# Nanobody replacements against a Weizmannia acidilactici methyltransferase

The target is a methyltransferase from Weizmannia acidilactici, possibly a single domain of it, and the binder is a nanobody.

Target sequence: MGWTTDLPKTLANIFGYLKPVGTFIFSWEHPFYSRIAYNGKQFIMKESYHDEEPLQKESWHGVPIVMHQRKISTFVNELIRHGFIIENMVEEFFGETDTNSNPNEWYVSQKAALVPPTIIFKASKPQ

Starting design: QVQLVESGGGLVQPGRSLRLSCAASGYILIFIPMAWYRQAPGKQRELVASIFGSGSLKYADSVKGRFTISRDNGKNTVYLQMNSLKPEDTAVYYCNVPHLGYWGQGTQVTVSS

A model of the two together, with the target as the first chain:
């Protein structure tokens, strides 16, 4: 629908849906993690952090959500601009599983130990 | 507060199937990583399966090929389809939001002849 390509529209829709003091928690693949690849010798940045291309599309309670590979500051500033209170942000490795059953992917746990795989925001609508 | 409520556990014979559900309420969760853990008597709690916001899935080796984690974001619910159940799958199964420390109270799965 009309907000799937636009972060400001997405946040406006969530804000309108929430009750006063309503809280939502959302996450996506960390923008550093998504831009780092293993080239057979080392981890490298395969794409510019400044590149904010669209990443995925999802639906939540009938509300379309599109996540772009945005800089963290872009997303934080848009939350603030739309009147959200940012209560917490998490960038921790949370034990994403061992990939030792596929020896060609041994580096995945090392990548997660160096670069957080996930970023999570907890945000609320004021009274 | 997020409340997580597991359901679908029970007593089944080896080789049968069960489907566990974890319903989340309270805060609205969007793309949040969710996981299933289990704890057998006398053992440490172990990760069974995870689903991430990207849709990526991870499984413990002991359940790979038999268990499937899935999610219905519209219902704020995570599922664990457990096929070809074995006695060693007997445990209390817990739903969890790893980064935020939210745990359900657990549902008992017993696989016995």
């Amino acid at each position: 629908m009309g907000w799937t390509t636009d972060l400001p529209k997405t946040l406006a829709n969530i804000f309108g849906y929430l009750k006063p003091v309503g809280t939502f928690i959302f996450s996506w693949e960390h923008p550093f993690y998504s831009r780092i690849a293993y080239n057979g010798k080392q981890f490298i940045m395969k794409e510019s952090y400044h590149d904010e291309e669209p990443l995925q599309k999802e639906s939540w309670h009938g509300v379309p959500i599109v996540m772009h590979q945005r800089k963290i500051s872009t997303f934080v500033n848009e939350l603030i601009r739309h009147g959200f209170i940012i209560e917490n942000m998490v960038e921790e490795f949370f034990g994403e599983t061992d990939t030792n059953s596929n020896p060609n992917e041994w580096y995945v746990s090392q990548k997660a130990a160096l670069v957080p795989p996930t970023i999570i925001f907890k945000a609320s609508k004021p009274q | 507060q997020v409340q997580l409520v597991e359901s679908g556990g029970g007593l089944v014979q080896p080789g049968r199937s069960l489907r566990l559900s974890c319903a989340a309420s309270g805060y609205i969760l969007i793309f949040i990583p969710m996981a299933w853990y289990r704890q057998a008597p006398g053992k440490q709690r172990e990760l069974v399966a995870s689903i991430f916001g990207s849709g990526s899935l991870k499984y413990a080796d002991s359940v790979k090929g038999r268990f499937t984690i899935s999610r219905d974001n519209g219902k704020n619910t995570v599922y664990l389809q457990m096929n070809s159940l074995k006695p060693e799958d007997t445990a209390v199964y817990y739903c969890n939001v790893p980064h935020l420390g939210y745990w359900g109270q657990g549902t008992q799965v017993t696989v016995s002849s």

Numbering runs sequentially along each chain, with no antibody scheme. All structures and outcomes here are predictions from a model of the interface, not measurements.

The starting design lays CDR1 along a target β-strand. Binder Ile28 and Ile30 make backbone hydrogen bonds to target Thr23, Ile25 and Ser27, while binder Tyr27, Leu29, Ile32 and Leu100 gather around target Ile25. Nearby, binder Phe52 in CDR2, with Pro98 and His99 in CDR3, meets Phe94 in a target loop. Each round applies replacements to the running best, initially this design.

## Round 1: Y27K/L29I/P98S

Binder Tyr27 lies against target Thr23, Ile25 and Lys122, binder Leu29 against Ile25, and binder Pro98 against Phe94. With these replaced, predicted affinity falls. The model cannot place the variant reliably, but a lysine near target Lys122 and a polar serine beside Phe94 are both plausible liabilities.

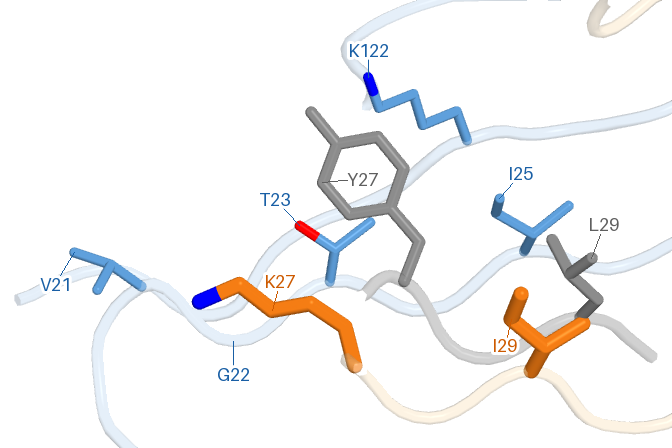
Y27K and L29I near target Thr23, Ile25 and Lys122, with old side chains gray, new ones orange and target residues blue. These views use one predicted model apiece and draw its polar contacts as dashes; only those that persist from model to model count as bonds in the text.

## Round 2: I30L/K58L

Binder Ile30 pairs with the target strand and touches Phe26 and Ile65, while Lys58 in CDR2 has no lasting partner. The modelled interaction gets stronger, and this becomes the running best.

Leu30 keeps the backbone bonds and contacts target Trp3, Phe24 and Phe26, and Leu58 finds target Tyr107. Both leucines probably bury aromatic surface, though their contributions cannot be separated.

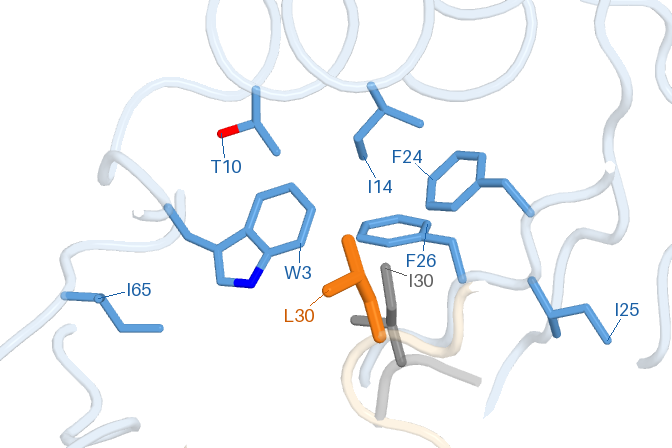
I30L among target Trp3, Phe24, Phe26 and Ile65.

## Round 3: P33G/F52V

Binder Pro33 touches target Phe94 and Ile120, and binder Phe52 sits among target Phe94, Trp106 and Tyr107. This pair underperforms in silico. No dependable structure emerges, though glycine may loosen CDR1 and valine may be too small for the aromatic cluster.

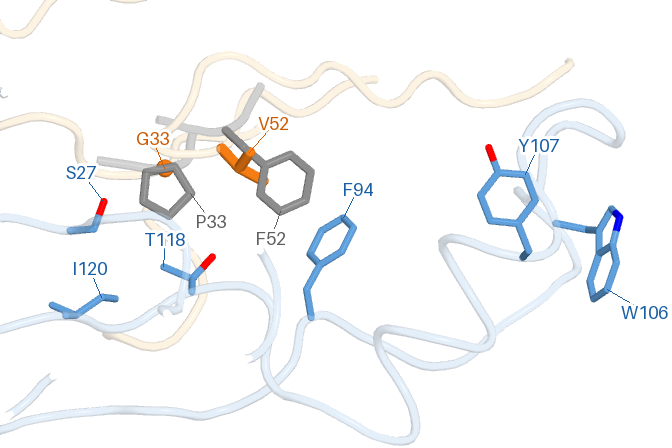
P33G and F52V near target Phe94, Trp106, Tyr107 and Ile120.

## Round 4: L29Y/P98W

Binder Leu29 rests on target Ile25, and binder Pro98 on target Phe94. Computed binding goes down.

Tyr29 stays on Ile25, but Trp98 contacts target Phe93 instead of Phe94, and binder Leu100 loses target Ile120. The bulky indole may displace CDR3.

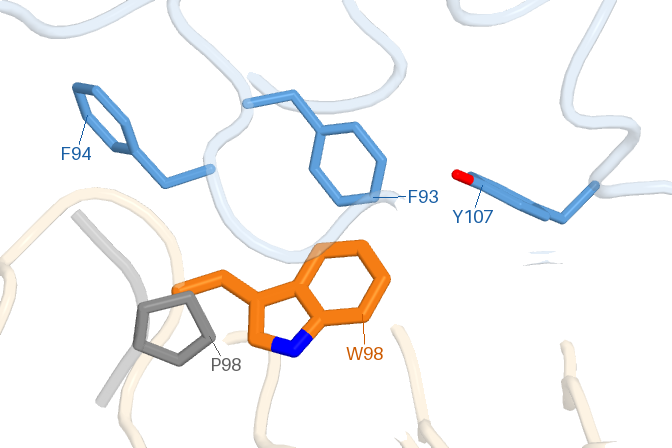
P98W beside target Phe93, Phe94 and Tyr107.

## Round 5: I32R/Y102G

Binder Ile32 covers target Ile25, Phe26 and Ser27, whereas Tyr102 in CDR3 only grazes Ile25. The replacements are predicted to destabilize the complex severely. The binding mode is unresolved, but a long, charged arginine seems ill suited to this largely nonpolar spot.

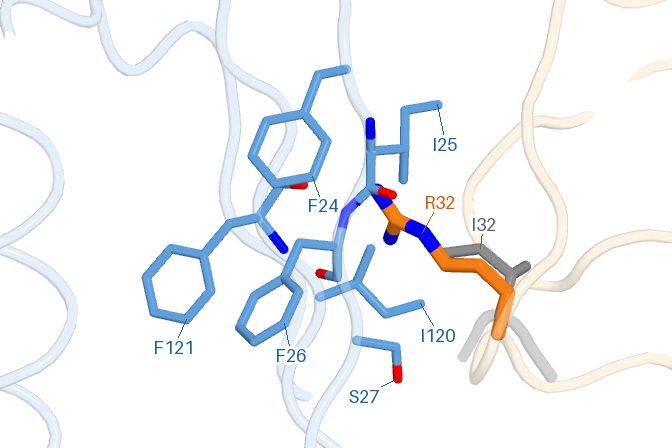
I32R, laid onto the earlier design's pose, near target Ile25, Phe26 and Ser27.

## Round 6: F31L/P33A/F52H

Binder Phe31 touches target Phe26, binder Pro33 meets Phe94 and Ile120, and binder Phe52 occupies the target's aromatic cluster. The modelled interaction gets weaker.

Leu31 reaches target Trp3 and Trp28 and makes a backbone bond to Ser27. However, Ala33 only brushes Ser27, His52 has no stable partner, and binder His99 leaves target Phe94. Uncovering Phe94 is a likely cost.

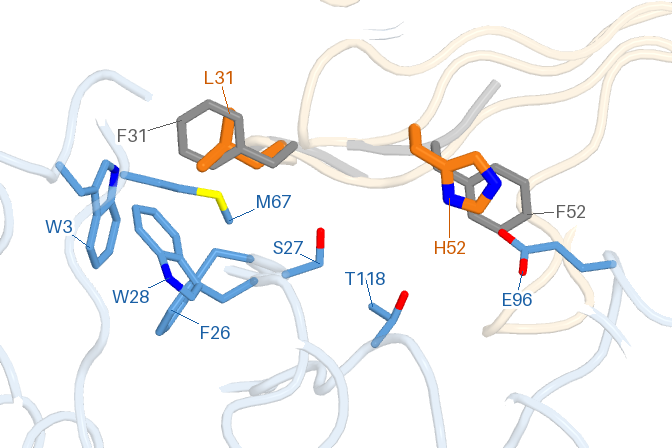
F31L and F52H with target Trp3, Phe26, Trp28 and Thr118.

## Round 7: Y27T/L29K/F31I

These CDR1 positions line the target strand: Tyr27 by target Thr23, Ile25 and Lys122, Leu29 by Ile25, and Phe31 by Phe26. Predicted affinity falls sharply. The variant has no trustworthy placement, although removing a ring and adding charge beside Ile25 could spoil its nonpolar cover.

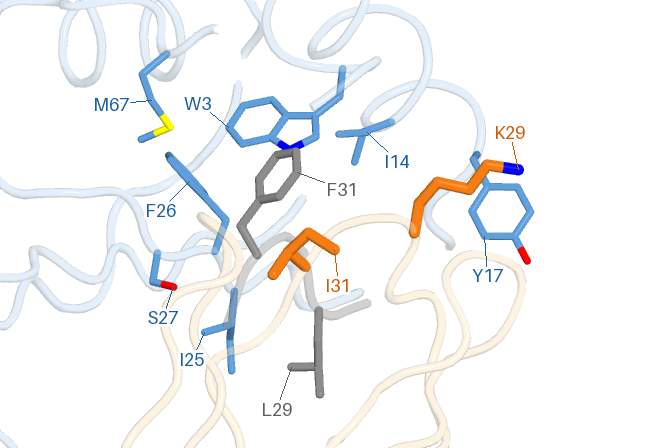
F31I and L29K near target Ile25, Phe26 and Ser27.

## Round 8: I28G/L30I/S56G

Binder Ile28 contacts target Tyr17, Leu18 and Phe24, binder Leu30 contacts Trp3, Phe24 and Phe26, and Ser56 in CDR2 touches target Trp106. Computed binding goes down.

The binder shifts. Gly28 retains only the backbone bond to target Ile25, Ile30 loses Trp3, Gly56 scarcely reaches Trp106, and binder Tyr27 leaves its partners. The side chain at 28 probably helps anchor this end of CDR1.

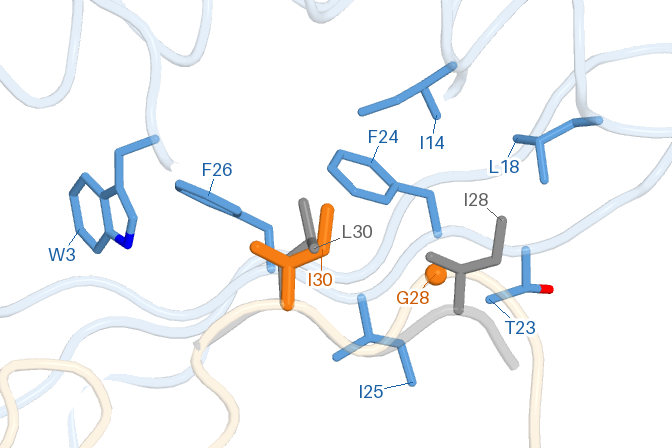
L30I and I28G near target Trp3, Leu18, Phe24 and Phe26.

## Round 9: I28P/L30I/P33A

Binder Ile28 and Leu30 supply the backbone bonds to the target strand, and binder Pro33 touches target Phe94 and Ile120. The variant underperforms in silico, and the model settles on no clear arrangement. Proline lacks an amide hydrogen, so it may interrupt strand pairing at 28.

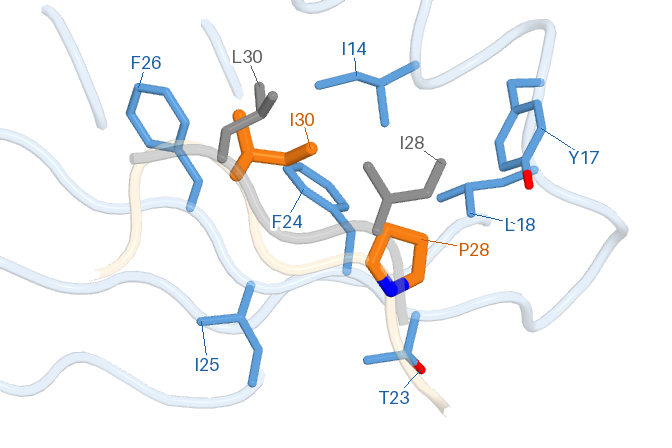
L30I and I28P beside target Thr23, Phe24, Ile25 and Phe26.

## Round 10: S50V/S56K/L58Y

In CDR2, Ser50 has no persistent contact, Ser56 touches target Trp106, and Leu58 touches target Tyr107. Predicted affinity rises substantially, making this the running best.

Val50 and framework Leu47 now meet target Phe94. Lys56 keeps Trp106 and forms a salt bridge with target Glu29, while Tyr58 spans target Thr97 and Tyr107. Fuller burial of Phe94 and the charge pair may both help, despite binder Asp61 approaching the like-charged target Asp98.

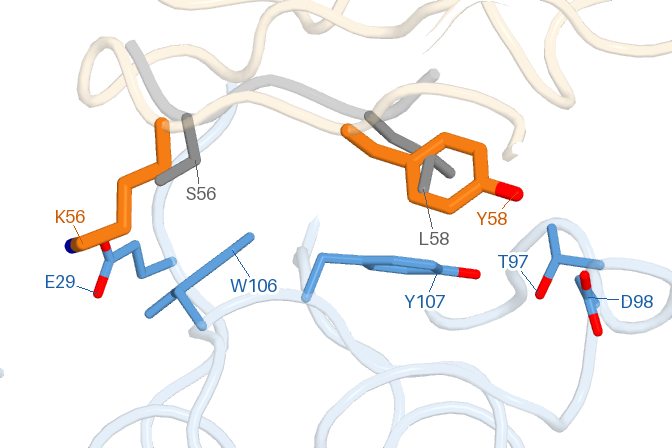
L58Y and S56K with target Glu29, Thr97, Trp106 and Tyr107.

## Round 11: L30Q/V50Y

Binder Leu30 pairs with the target strand and touches Phe26, and binder Val50 sits on target Phe94. The modelled interaction gets much weaker.

Tyr50 keeps Phe94 and hydrogen-bonds to target Glu92, but the binder moves. Gln30 loses the strand pairing, and binder Ile28 leaves target Tyr17, Leu18 and Phe24. Either polarity at 30 or bulk at 50 could dislodge CDR1.

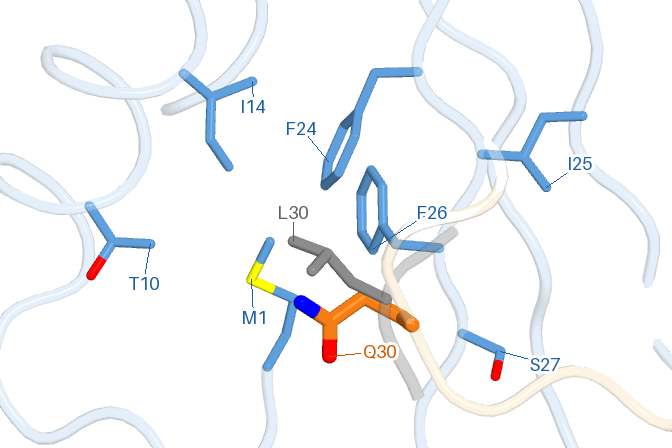
L30Q near target Met1, Phe26 and Ser27.

## Round 12: Y27R/V50T

Binder Tyr27 covers target Thr23, Ile25 and Lys122, and binder Val50 touches Phe94. These replacements are predicted to destabilize the complex.

Arg27 hydrogen-bonds to Thr23 but gives up Ile25 and brings positive charge close to Lys122, a probable repulsion. Thr50 still touches Phe94, though with a more polar surface.

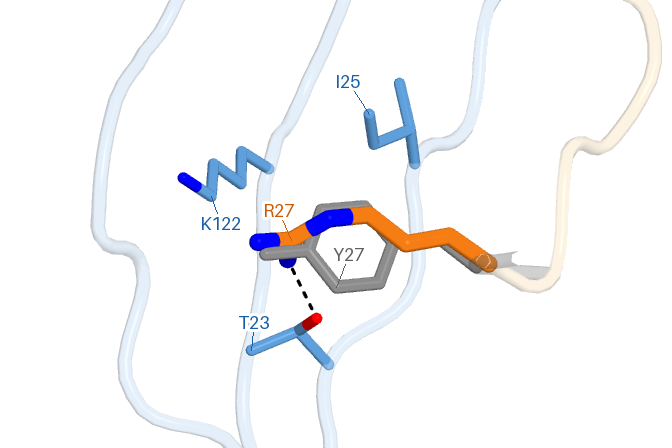
Y27R beside target Thr23, Ile25 and Lys122.

## Round 13: F31L/F52Y

Binder Phe31 now lies against target Thr4 and Trp28, and binder Phe52 against target Phe94, Trp106, Tyr107 and Thr118. Computed binding goes down steeply.

Leu31 keeps Trp28 and makes a backbone bond to target Ser27, while Tyr52 loses Tyr107 and Thr118. The site may have no room for a hydroxyl, but the contacts do not fully explain so large a drop.

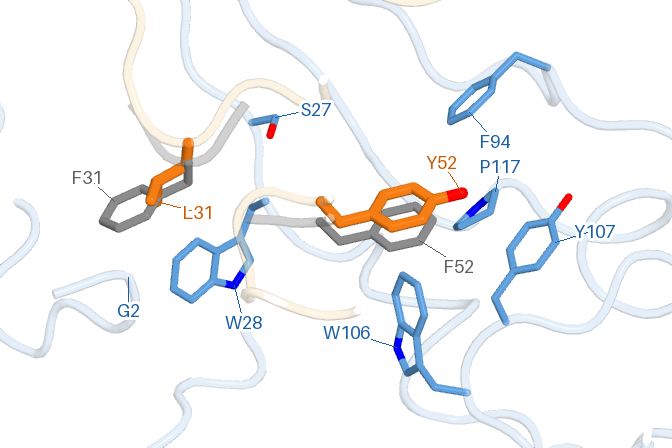
F52Y and F31L with target Trp28, Phe94, Trp106 and Tyr107.

## Round 14: I28F/F31T/I32T

Binder Ile28 nestles against target Tyr17, Leu18 and Phe24, binder Phe31 against Thr4 and Trp28, and binder Ile32 against Ile25 through Ser27. The variant underperforms badly in silico. With its position uncertain, crowding at 28 and lost hydrophobic surface at 31 and 32 are only possibilities.

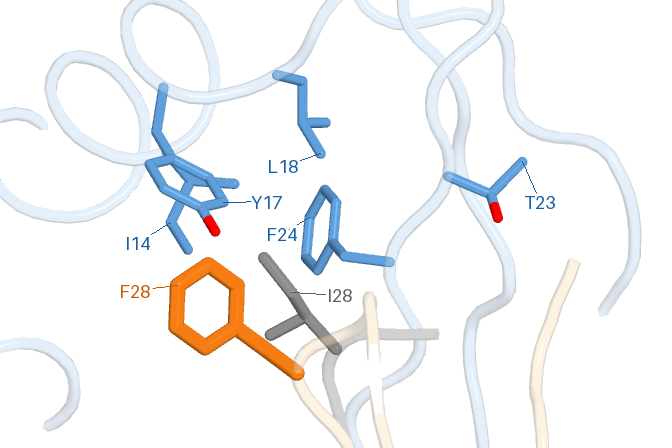
I28F near target Tyr17, Leu18 and Phe24.

## Round 15: L29Y/F31V/L100W

Binder Leu29 touches target Ile25, binder Phe31 touches Thr4 and Trp28, and Leu100 in CDR3 bridges target Ile25 and Ile120. Predicted affinity falls.

Tyr29 holds Ile25, and Trp100 trades it for a spread across target Asn88, Val90, Ile120 and Lys122. Val31 makes only a backbone bond to target Ser27. The tryptophan's reach apparently fails to offset packing lost at Ile25 and Trp28.

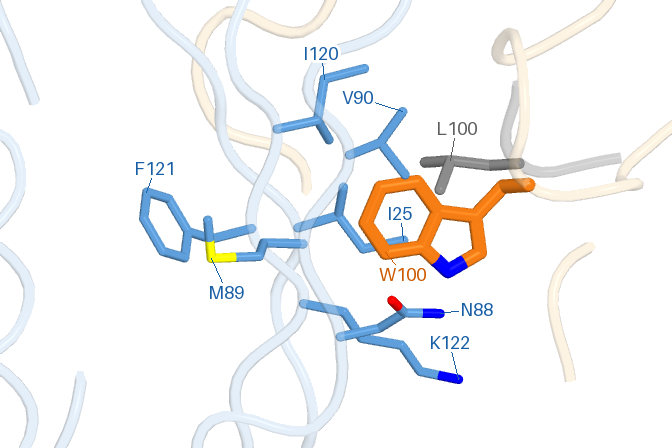
L100W among target Ile25, Asn88, Val90, Ile120 and Lys122.

## Round 16: L29D/I32M

Binder Leu29 and Ile32 flank target Ile25, with Ile32 also reaching Phe26 and Ser27. The modelled interaction gets far weaker, and no reliable geometry results. Aspartate would be costly to bury here, and methionine may lack isoleucine's compact fit.

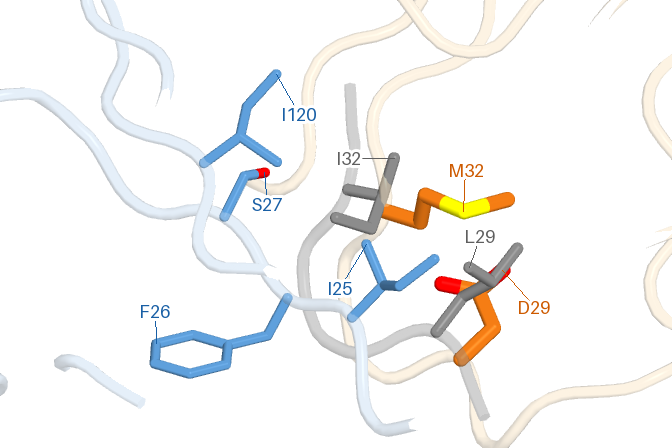
I32M and L29D around target Ile25, Phe26 and Ser27.

## Round 17: L30I/Y58N

Binder Leu30 lies along the target strand at Phe26, and binder Tyr58 spans target Thr97 and Tyr107. Computed binding goes down.

Ile30 keeps the backbone bonds and Phe26, and adds target Trp3. Asn58 retains only Tyr107, while binder Leu47 loses target Phe94 and binder Ile28 loses Leu18. A small polar residue at 58 may leave the aromatic patch less covered.

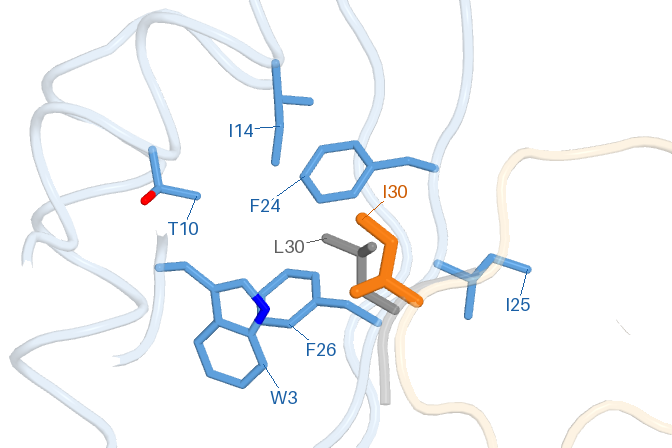
L30I beside target Trp3, Phe24 and Phe26.

## Round 18: S54Q/Y58L

In CDR2, Ser54 hydrogen-bonds to target Glu29, and Tyr58 touches target Thr97 and Tyr107. The pair is predicted to stabilize the complex and becomes the running best.

Gln54 lies against target Trp28, and Leu58 contacts both Phe94 and Tyr107. Binder Lys56 loses its salt bridge, suggesting that added aromatic packing can outweigh the bonds to Glu29.

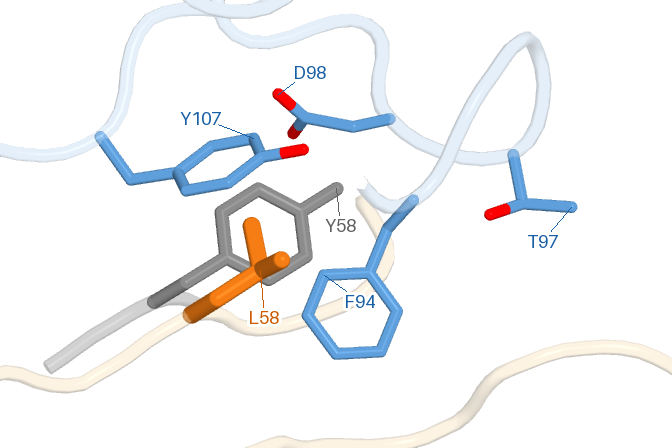
Y58L near target Phe94, Thr97 and Tyr107.

## Round 19: I32V/F52I

Binder Ile32 covers target Ile25 through Ser27, and binder Phe52 contacts target Phe94, Trp106, Tyr107 and Thr118. Predicted affinity falls markedly.

Val32 loses Ser27 and Ile52 loses Trp106. Binder Phe31 and Gln54 also leave target Trp28, and binder Leu47 leaves Phe94. The smaller side chains probably underfill both sites and loosen their neighbours.

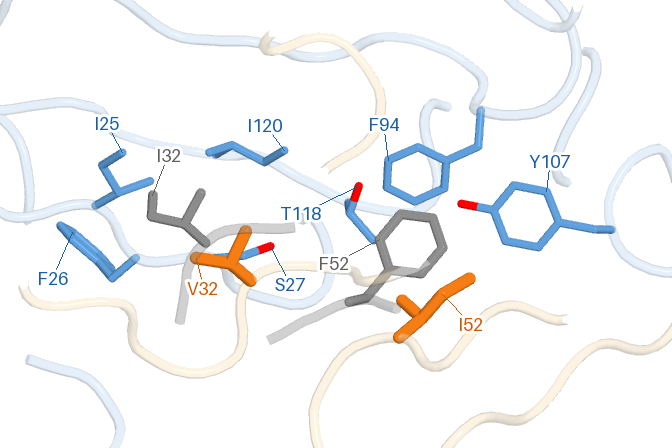
F52I and I32V with target Ile25, Ser27, Phe94 and Tyr107.

## The best design and what the predictions favor

The overall best comes from round 18 and carries I30L/S50V/S54Q/S56K/K58L. It far outperforms the start in silico, with moderate confidence in the predicted interface.

Final design: QVQLVESGGGLVQPGRSLRLSCAASGYILLFIPMAWYRQAPGKQRELVAVIFGQGKLLYADSVKGRFTISRDNGKNTVYLQMNSLKPEDTAVYYCNVPHLGYWGQGTQVTVSS

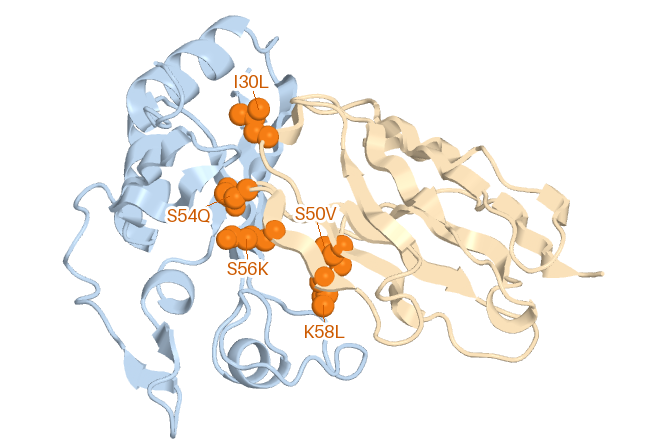
The whole final complex, with the target pale blue, the binder pale orange and side chains that differ from the start as orange spheres.

Every round combines replacements, so preferences at single positions are inferences. The predictions favor a CDR1 that pairs with the target strand from Thr23 to Ser27 through binder Ile28 and Leu30, whose side chains cover target Tyr17, Leu18, Phe24 and Phe26. Target Ile25 is best surrounded by binder Tyr27, Leu29, Ile32 and Leu100, and target Trp28 by binder Phe31 and Gln54.

They also favor hydrophobic cover for target Phe94, Trp106 and Tyr107: phenylalanine at binder position 52, a compact valine at 50, and leucine or tyrosine at 58, supported by Leu47, Pro98 and His99. Binder Lys56 contributes packing against Trp106, and its salt bridge appears dispensable.

The models argue against positive charge near target Lys122, charge around target Ile25, glycine or proline at binder position 28, and tryptophan at 98 or 100. Every variant that replaces binder Ile32 or Phe52, even conservatively, has lower predicted affinity, so both are best kept.